The target is an SMI1/KNR4 family protein from Bacillales, possibly just one domain of it. The site is a set of strands and neighbouring loops in which aromatic side chains mix with charged ones.

Target sequence: MIFEKISFYPGKITYEDFDIDINKPLDFEDDGLKEDMFKVQYPDNFILDIGWYSGVNKFNIYIIKDFDWDNPIKKTECDLVDLYSKTETYAVYIRDLLSN

The binder is a nanobody, and it starts as: EVQLVESGGGLVQPGGSLRLSCAASGRDFRIEERGWFRQAPGKGRELVASIDWYGDVTYYPDSVEGRFTISRDNAKRMVYLQMNSLRAEDTAVYYCAAAVRRRGRPPTAYWGQGTQVTVSS

Co-folded model of the target and the binder:
């Protein structure tokens, strides 16, 4: 699991399909690079969603509410090297948002 | 475009059961997450159950876990919500929703028109 040391509390991982070798250079033609790679469901229907978007050759990390990907609470694009740290930052953001 | 229609709502006594159904129709959609939400008067919309395309992964908030069960029948394009041990606080309009994945774009959400569930003695 790529995010093994990241706490997603109080969220629950509801989808995880990282079928890529993160220790090798990315092959942009890899079938494992797809829009639906990782999802965490939170209270109040917040979702953290991660996928690969070949139009920009980047991972996208979304925080959304009520299935509204068109108006995300927070969104960023990143390369693989930044994916772990940005995902951790987003997980902290949601936890703090729900604790406030 | 996807259309969702709920059915199965009604009036039930506390401790009773209801089964909601959600029929999906419209253009071909291959991968989607389905969910049930509810909205009581004067309150925000709340997720009560979700299920992935294969039916292997489900999520429930603590307020309904153990009492509500979501299931799906992909051949019939149906999603169900079995509600047991109903309480007055479960009174709400229940909506089904689908988050439909699209190539090169983030998912798009579709919502039904809602079905009323009233728990009262």
């Amino acid at each position: 699991m790529i995010f093994e040391k990241i706490s997603f509390y109080p969220g629950k991982i509801t989808y995880e399909d990282f079928d890529i070798d993160i220790n090798k250079p990315l092959d942009f033609e890899d079938d494992g690079l797809k829009e639906d790679m990782f999802k965490v469901q939170y209270p109040d229907n917040f979702i953290l969603d991660i996928g690969w978007y070949s139009g920009v050759n980047k991972f996208n990390i979304y925080i959304i509410k009520d299935f509204d990907w068109d108006n995300p609470i927070k969104k960023t694009e990143c390369d693989l090297v930044d994916l772990y740290s940005k995902t951790e930052t987003y997980a902290v953001y949601i936890r703090d948002l729900l604790s406030n | 475009e996807v259309q969702l229609v709920e059915s199965g709502g009604g009036l039930v006594q506390p401790g009773g059961s209801l089964r909601l159904s959600c029929a999906a129709s419209g253009r071909d959609f291959r991968i989607e997450e389905r969910g049930w939400f509810r909205q009581a008067p004067g309150k925000g919309r709340e997720l009560v159950a979700s299920i992935d395309w294969y039916g292997d992964v489900t999520y429930y908030p603590d307020s309904v876990e153990g009492r509500f069960t979501i299931s799906r029948d992909n051949a019939k394009r149906m999603v169900y919500l079995q509600m047991n041990s109903l309480r007055a606080e479960d009174t709400a309009v229940y909506y089904c929703a689908a988050a439909v994945r699209r190539r090169g774009r983030p998912p798009t959400a579709y919502w039904g028109q809602g079905t009323q569930v009233t728990v009262s003695s």

Residues are numbered sequentially along each chain, not by an antibody scheme. All structures and binding outcomes here are computed, not measured. Each round mutates the best design so far and is compared with it.

Round 1. The nanobody's Ala99, in CDR3, rests against the target's Phe67. What does mutating Ala99 to Val do?

Prediction: Binding is essentially unchanged. Valine meets the same ring, and its extra bulk seems tolerated without adding much. The starting design stays.

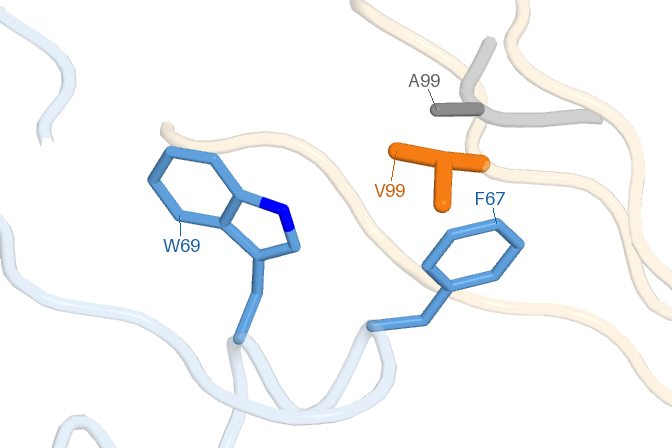
Ala99 to Val beside the target's Phe67 and Trp69, with the old side chain gray, the new one orange and target residues blue. Each close-up shows one of several predicted models, with close polar atoms joined by dashes; the text goes by what most predictions agree on, which may be fewer bonds.

Round 2. Ala97, also in CDR3, touches the target's Phe67 too. What happens on changing Ala97 to Gly?

Prediction: The mutation is predicted to diminish binding and is dropped. No reliable bound structure emerges, so the cause is uncertain, but glycine removes a methyl group from beside the ring and may loosen the backbone.

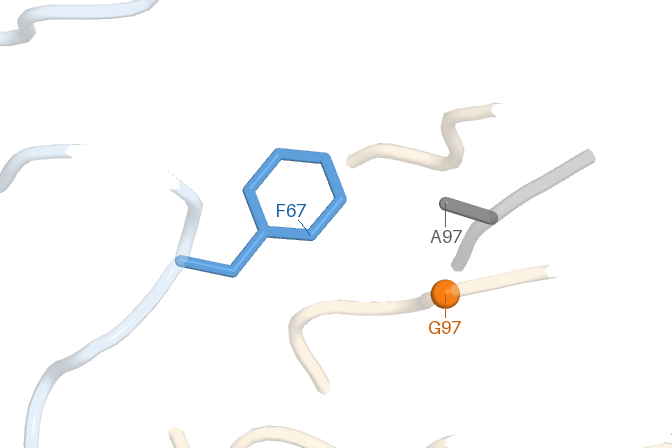
Ala97 to Gly, with the target's Phe67.

Round 3. Glu33 in CDR1 forms a salt bridge with the target's Lys39, and Tyr59 in CDR2 lies against the target's Lys12 and Gln41. How does Glu33 to Tyr fare together with Tyr59 to Val?

Prediction: The pair is predicted to boost binding greatly, and both mutations are carried forward. Tyr33 hydrogen-bonds to the target's Thr14 and packs against Lys39, Ile47, Phe67 and Trp69, while Val59 touches the target's Gln41 and Pro43. The nanobody's Glu32 takes over the salt bridge. A ring probably suits this largely hydrophobic patch better than a carboxylate, though the credit cannot be divided between the mutations.

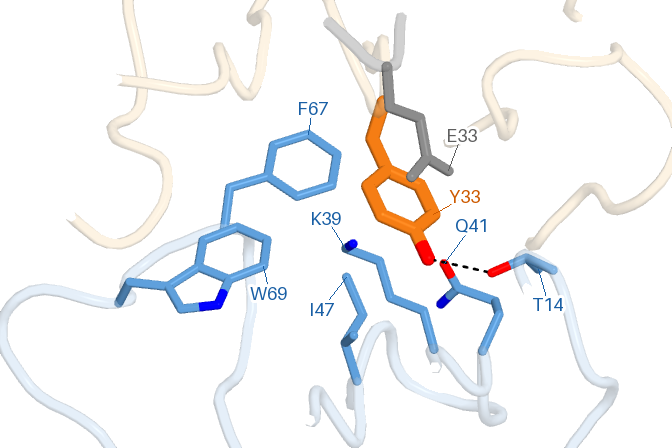
Glu33 to Tyr among the target's Thr14, Lys39, Gln41, Ile47, Phe67 and Trp69.

Round 4. Gly55 in CDR2 makes no lasting contact with the target. What comes of Gly55 to Lys?

Prediction: Lysine is expected to boost binding and is kept. It lies against the target's Thr14, and the nanobody's Tyr54 and Arg101 gain contacts with the target's Tyr15 and Tyr53, respectively, although Tyr33 loses its hydrogen bond. The long side chain plausibly supplies packing that glycine cannot.

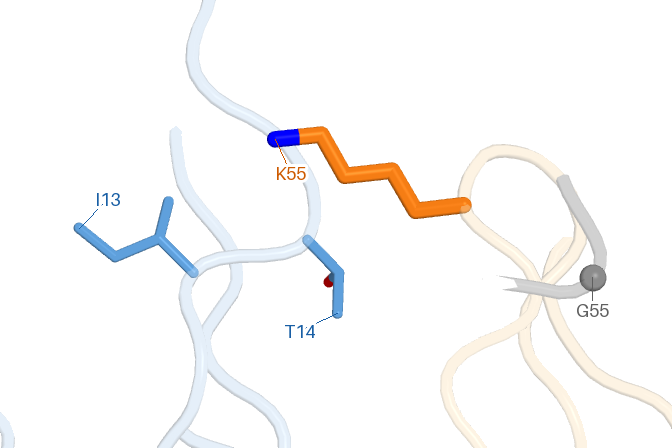
Gly55 to Lys near the target's Ile13 and Thr14, with the old binder laid onto the new pose.

Round 5. Val59 now touches the target's Gln41 and Asp44, and Pro106 in CDR3 sits against the target's Tyr62 and Trp69. What follows from Val59 to Phe with Pro106 to Tyr?

Prediction: Together they are predicted to diminish binding sharply, and neither is kept. Phe59 reaches the target's Gln41, Tyr42 and Pro43, and Tyr106 adds a hydrogen bond to the target's Asp70. However, the nanobody's Ser50 loses the target's Asn45 and Phe67, and Arg101 loses its bond to Tyr53. Either new ring may be pushing the interface out of place.

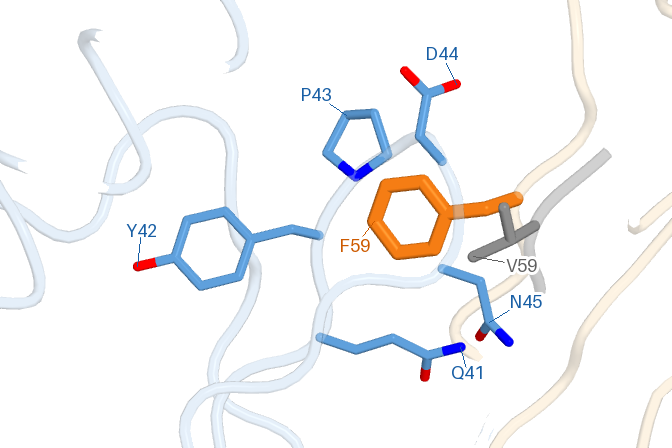
Val59 to Phe along the target's Gln41, Tyr42, Pro43, Asp44 and Asn45.

Round 6. The nanobody's Tyr33 nestles among the target's Lys39, Ile47, Phe67 and Trp69. What is the effect of Tyr33 to Trp?

Prediction: Computed binding is greatly diminished, so tyrosine stays. Of those partners, tryptophan retains only Phe67. Its double ring is probably the wrong size or shape for the space.

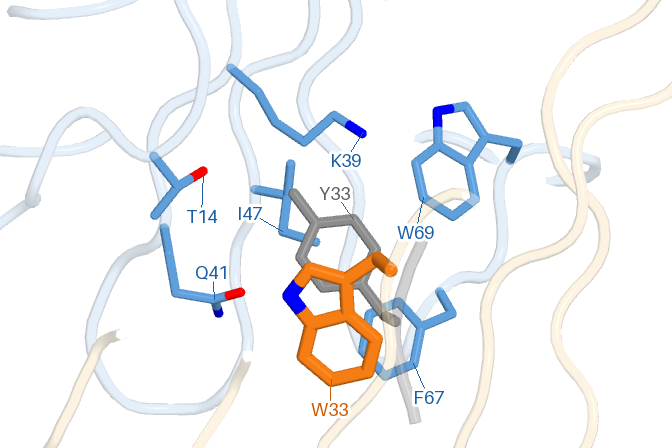
Tyr33 to Trp, with the target's Thr14, Lys39, Gln41, Ile47, Phe67 and Trp69.

Round 7. Asp52 in CDR2 touches the target's Thr14, and Ala99 now meets both Phe67 and Trp69 of the target. How does the design respond to Asp52 to Ser with Ala99 to Val?

Prediction: This combination is predicted to boost binding and becomes the best design so far. Both positions keep their partners, while the nanobody's Tyr33 regains its hydrogen bond to Thr14 and also packs against the target's Thr14 and Gln41. A small, neutral serine may let the tyrosine settle. Val99 alone made no difference earlier, which points toward Ser52, but that was in a different background.

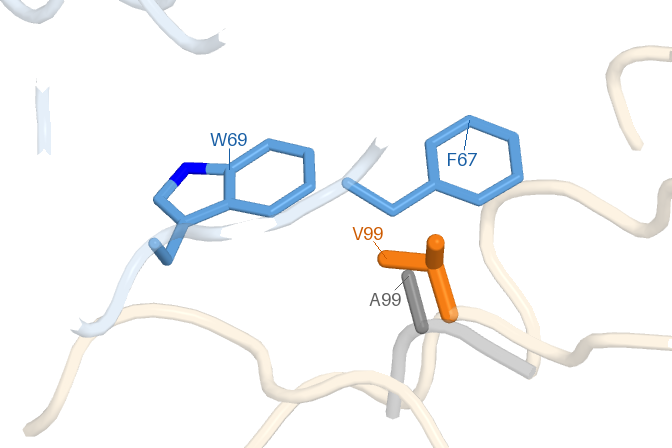
Ala99 to Val next to the target's Phe67 and Trp69.

Round 8. Pro106 still rests on the target's Tyr62 and Trp69. What about Pro106 to Thr?

Prediction: Modelled binding stays about level, and proline is retained. Threonine keeps both contacts and adds the target's Tyr53, while the nanobody's Arg102 loses its salt bridge to the target's Asp70. Another compact residue can apparently serve here.

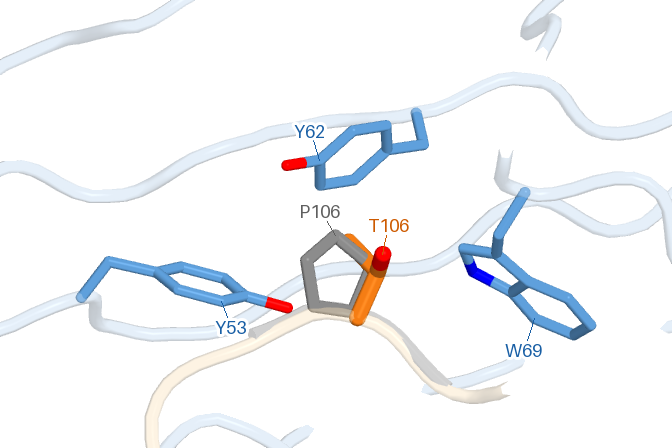
Pro106 to Thr among the target's Tyr53, Tyr62 and Trp69.

Round 9. Ser52 touches the target's Thr14, and Pro107 in CDR3 lies against the target's Trp69. What results from Ser52 to His with Pro107 to Tyr?

Prediction: A steep drop in binding is predicted, and both are discarded. Tyr107 stays on Trp69 and hydrogen-bonds to the target's Asp36 and Lys39, but His52 finds no stable partner, and the nanobody's Tyr33 lets go of Thr14 and Lys39. Either larger side chain could be crowding Tyr33.

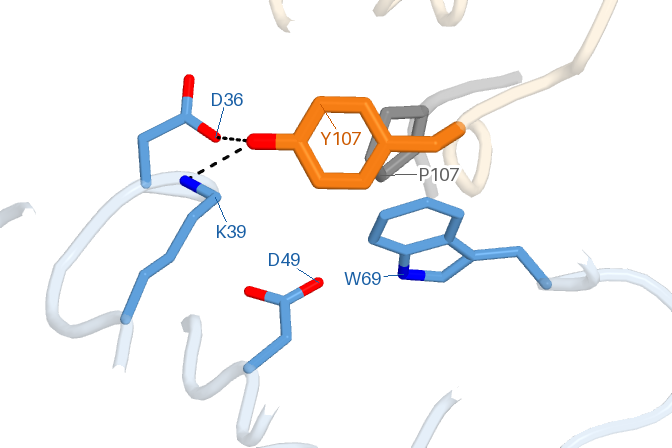
Pro107 to Tyr, with the target's Asp36, Lys39, Asp49 and Trp69.

Round 10. Ser50 in CDR2 hydrogen-bonds to the target's Gln41, and Ala109 in CDR3 only grazes the target's Phe67. Where do Ser50 to Asn and Ala109 to Leu lead?

Prediction: They are predicted to diminish binding greatly and are not kept. Asn50 preserves the hydrogen bond and Leu109 packs against Phe67, yet the nanobody's Tyr33 loses both Gln41 and Phe67. Added bulk at either position may displace it.

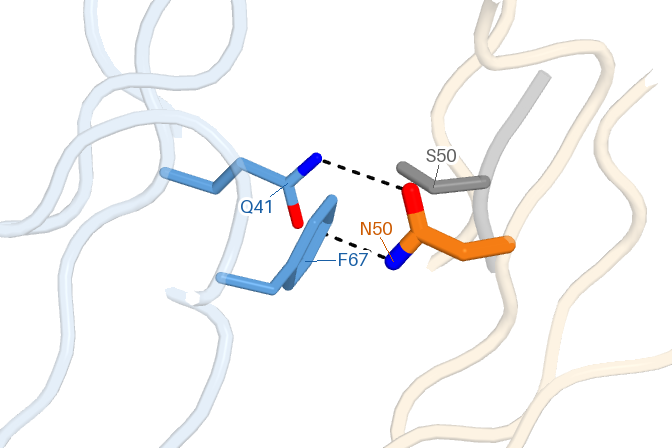
Ser50 to Asn beside the target's Gln41 and Phe67.

Round 11. Tyr33 now hydrogen-bonds to the target's Thr14 and packs against Thr14, Lys39, Gln41, Ile47, Phe67 and Trp69. What does Tyr33 to Trp do in this setting?

Prediction: Again the mutation is predicted to diminish binding severely, and it is rejected. This time no dependable pose is found. Tryptophan lacks the hydroxyl and, as before, probably fits poorly.

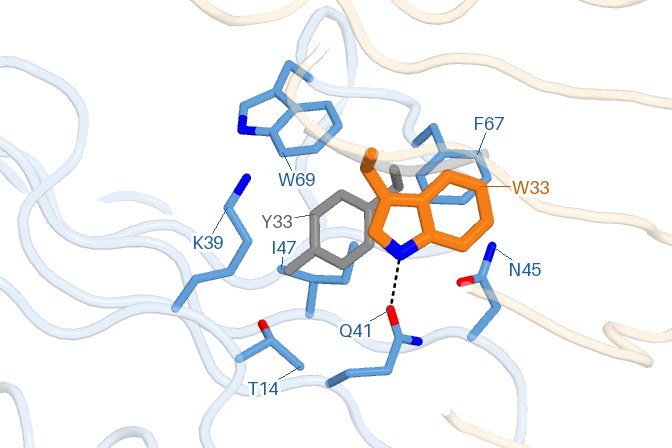
Tyr33 to Trp, with the target's Thr14, Lys39, Gln41, Asn45, Ile47, Phe67 and Trp69.

Round 12. The nanobody's Ala109 makes only glancing contact with the target's Phe67. How does Ala109 to Thr fare alone?

Prediction: Threonine is expected to diminish binding, so alanine remains. Thr109 packs against Phe67 and hydrogen-bonds to its backbone. Elsewhere, the nanobody's Ser50 trades the target's Gln41 for Asn45 and Phe67, and Arg102 loses the target's Asp70. A larger residue here may shift the nanobody at a net cost, which would also fit the leucine variant.

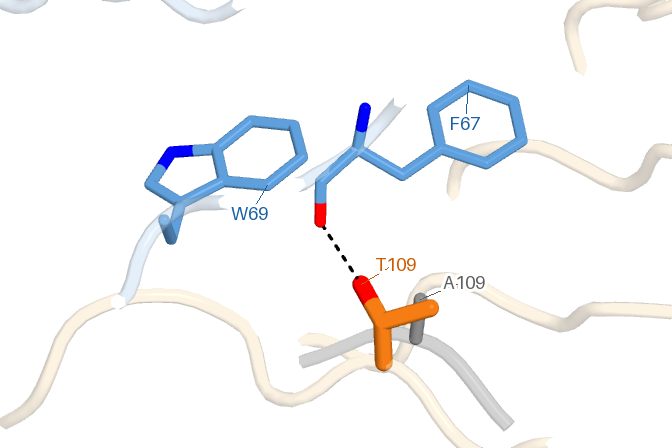
Ala109 to Thr near the target's Phe67 and Trp69.

Round 13. Arg30 in CDR1 forms a salt bridge with the target's Asp36, and Tyr54 in CDR2 lies on the target's Tyr15. What happens with Arg30 to Lys and Tyr54 to Thr?

Prediction: Binding is predicted to be much diminished, and both are left behind. Lys30 maintains the salt bridge, while Thr54 exchanges Tyr15 for a hydrogen bond to the backbone of the target's Thr14. The nanobody's Arg102 also loses its salt bridge. Lost aromatic packing is a plausible cause, but neither mutation is tested alone.

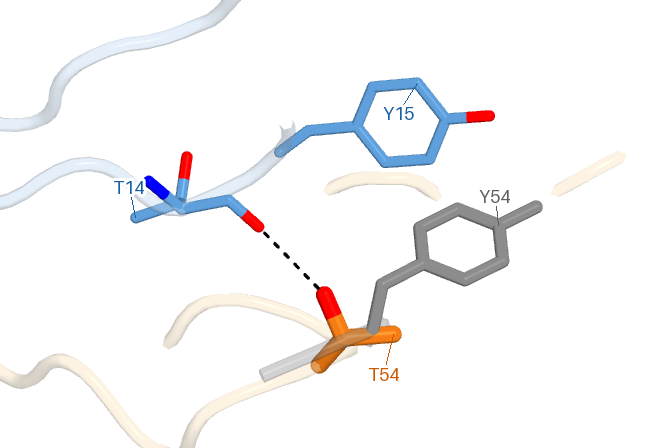
Tyr54 to Thr beside the target's Thr14 and Tyr15.

Round 14. Arg30 pairs with the target's Asp36, and Ser50 bonds to the target's Gln41. What is the result of Arg30 to Ser with Ser50 to Asn?

Prediction: These mutations are predicted to diminish binding sharply, and neither goes forward. Asn50 bonds to Gln41 and packs against it, but Ser30 has no lasting target contact. The missing salt bridge may matter, though asparagine, also present in round 10, could share the blame.

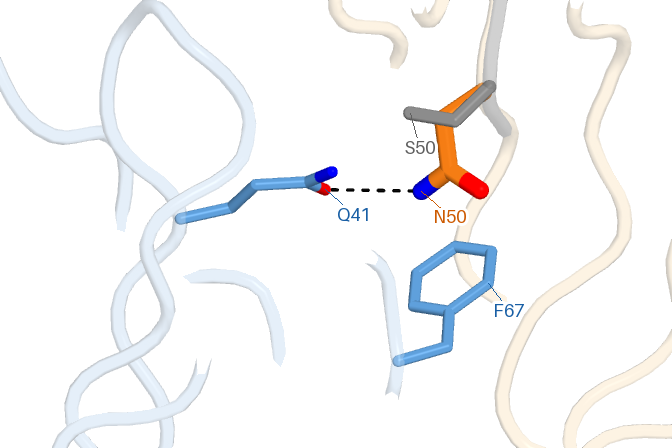
Ser50 to Asn, with the target's Gln41 and Phe67.

Round 15. The nanobody's Ser52 sits against the target's Thr14. What does Ser52 to Tyr bring?

Prediction: It is predicted to diminish binding, so serine stays. Tyr52 spreads across the target's Thr14, Tyr15 and Lys39, but the nanobody's Tyr33 loses Thr14 and Gln41. The histidine variant also separated Tyr33 from Thr14, suggesting that a ring at position 52 competes for space.

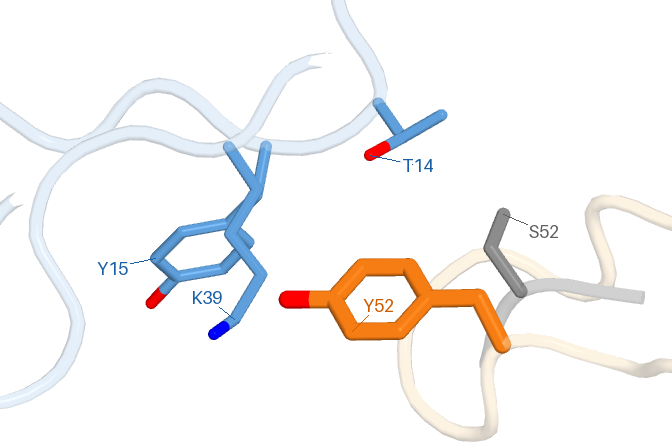
Ser52 to Tyr among the target's Thr14, Tyr15 and Lys39.

Round 16. Arg30 bridges to the target's Asp36, and Val99 packs against the target's Phe67 and Trp69. How do Arg30 to Met and Val99 to Trp turn out?

Prediction: Computed binding is heavily diminished, and the pair is dropped. With no trustworthy pose, contacts cannot explain the result. Methionine cannot form a salt bridge, and tryptophan may overfill a spot that accepts alanine or valine.

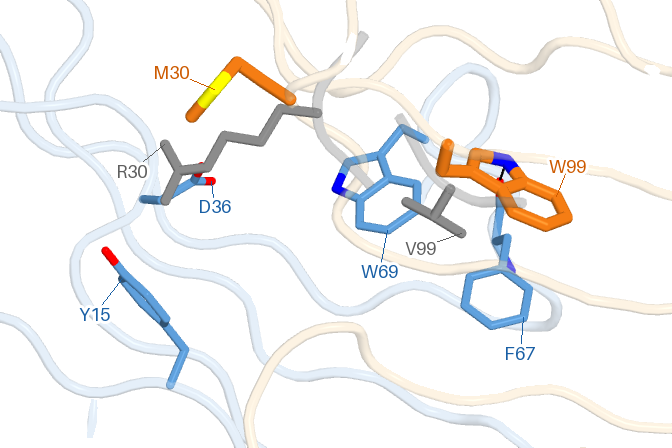
Val99 to Trp and Arg30 to Met, with the target's Tyr15, Asp36, Phe67 and Trp69.

Round 17. The nanobody's Lys55 now lies along the target's Ile13 and Thr14. What follows from Lys55 to Thr?

Prediction: The mutation is predicted to diminish binding, and lysine is retained. Threonine touches Thr14 but not Ile13, and the nanobody's Arg102 loses its salt bridge. As the comparison with glycine also suggests, length probably helps here.

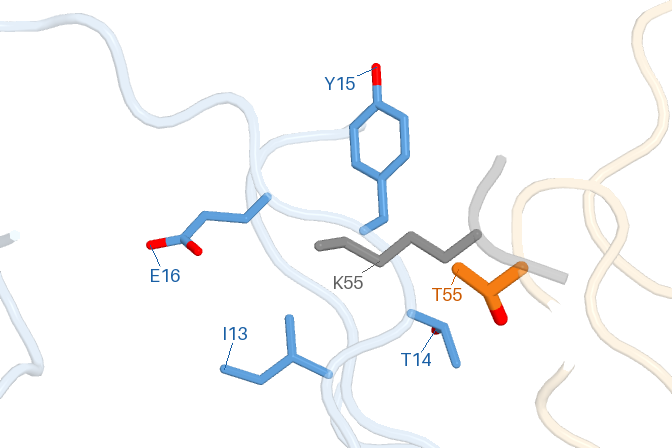
Lys55 to Thr along the target's Ile13, Thr14, Tyr15 and Glu16.

The best design overall comes from round 7 and carries Glu33 to Tyr, Asp52 to Ser, Gly55 to Lys, Tyr59 to Val and Ala99 to Val. It is predicted to bind far better than the start, with a confidently modelled interface.

Final sequence: EVQLVESGGGLVQPGGSLRLSCAASGRDFRIEYRGWFRQAPGKGRELVASISWYKDVTVYPDSVEGRFTISRDNAKRMVYLQMNSLRAEDTAVYYCAAVVRRRGRPPTAYWGQGTQVTVSS

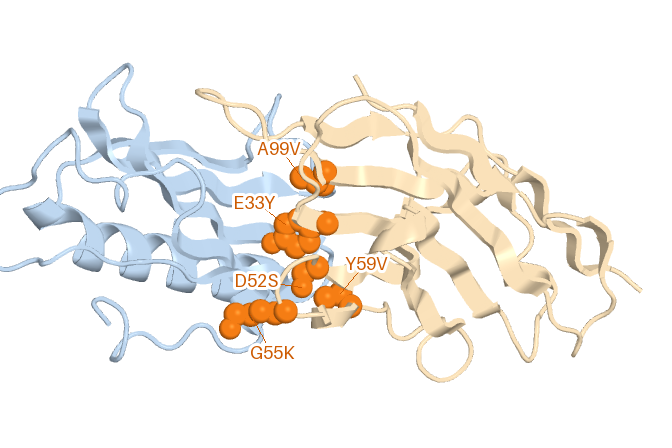
The whole final complex, with the target pale blue, the binder pale orange and side chains that differ from the start as orange spheres.

Against this target, the predictions favor a tyrosine at nanobody position 33, reaching from the target's Thr14 to Ile47, Phe67 and Trp69, with small serines at 50 and 52. They favor compact side chains around the target's aromatic rings: alanine at 97 and 109, alanine or valine at 99, proline or threonine at 106, and proline at 107. The nanobody's Phe37 also rests on the target's Phe67.

Along the target's strands, the preferred design places a long lysine at 55 against Ile13 and Thr14, a tyrosine at 54 against Tyr15, and a valine at 59 against Gln41. The nanobody's Arg30, Glu32, Arg101 and Arg102 pair with the target's Asp36, Lys39, Glu35 and Asp70, respectively. The case for positions 30, 50, 54, 59 and 107 rests on paired mutations, and the other charged residues just named are never mutated.

The predictions argue against tryptophan at 33, glycine at 97, rings at 52, glycine or threonine at 55, and extra bulk at 109. Above all, they discourage gaining a local contact at the expense of Tyr33's fit.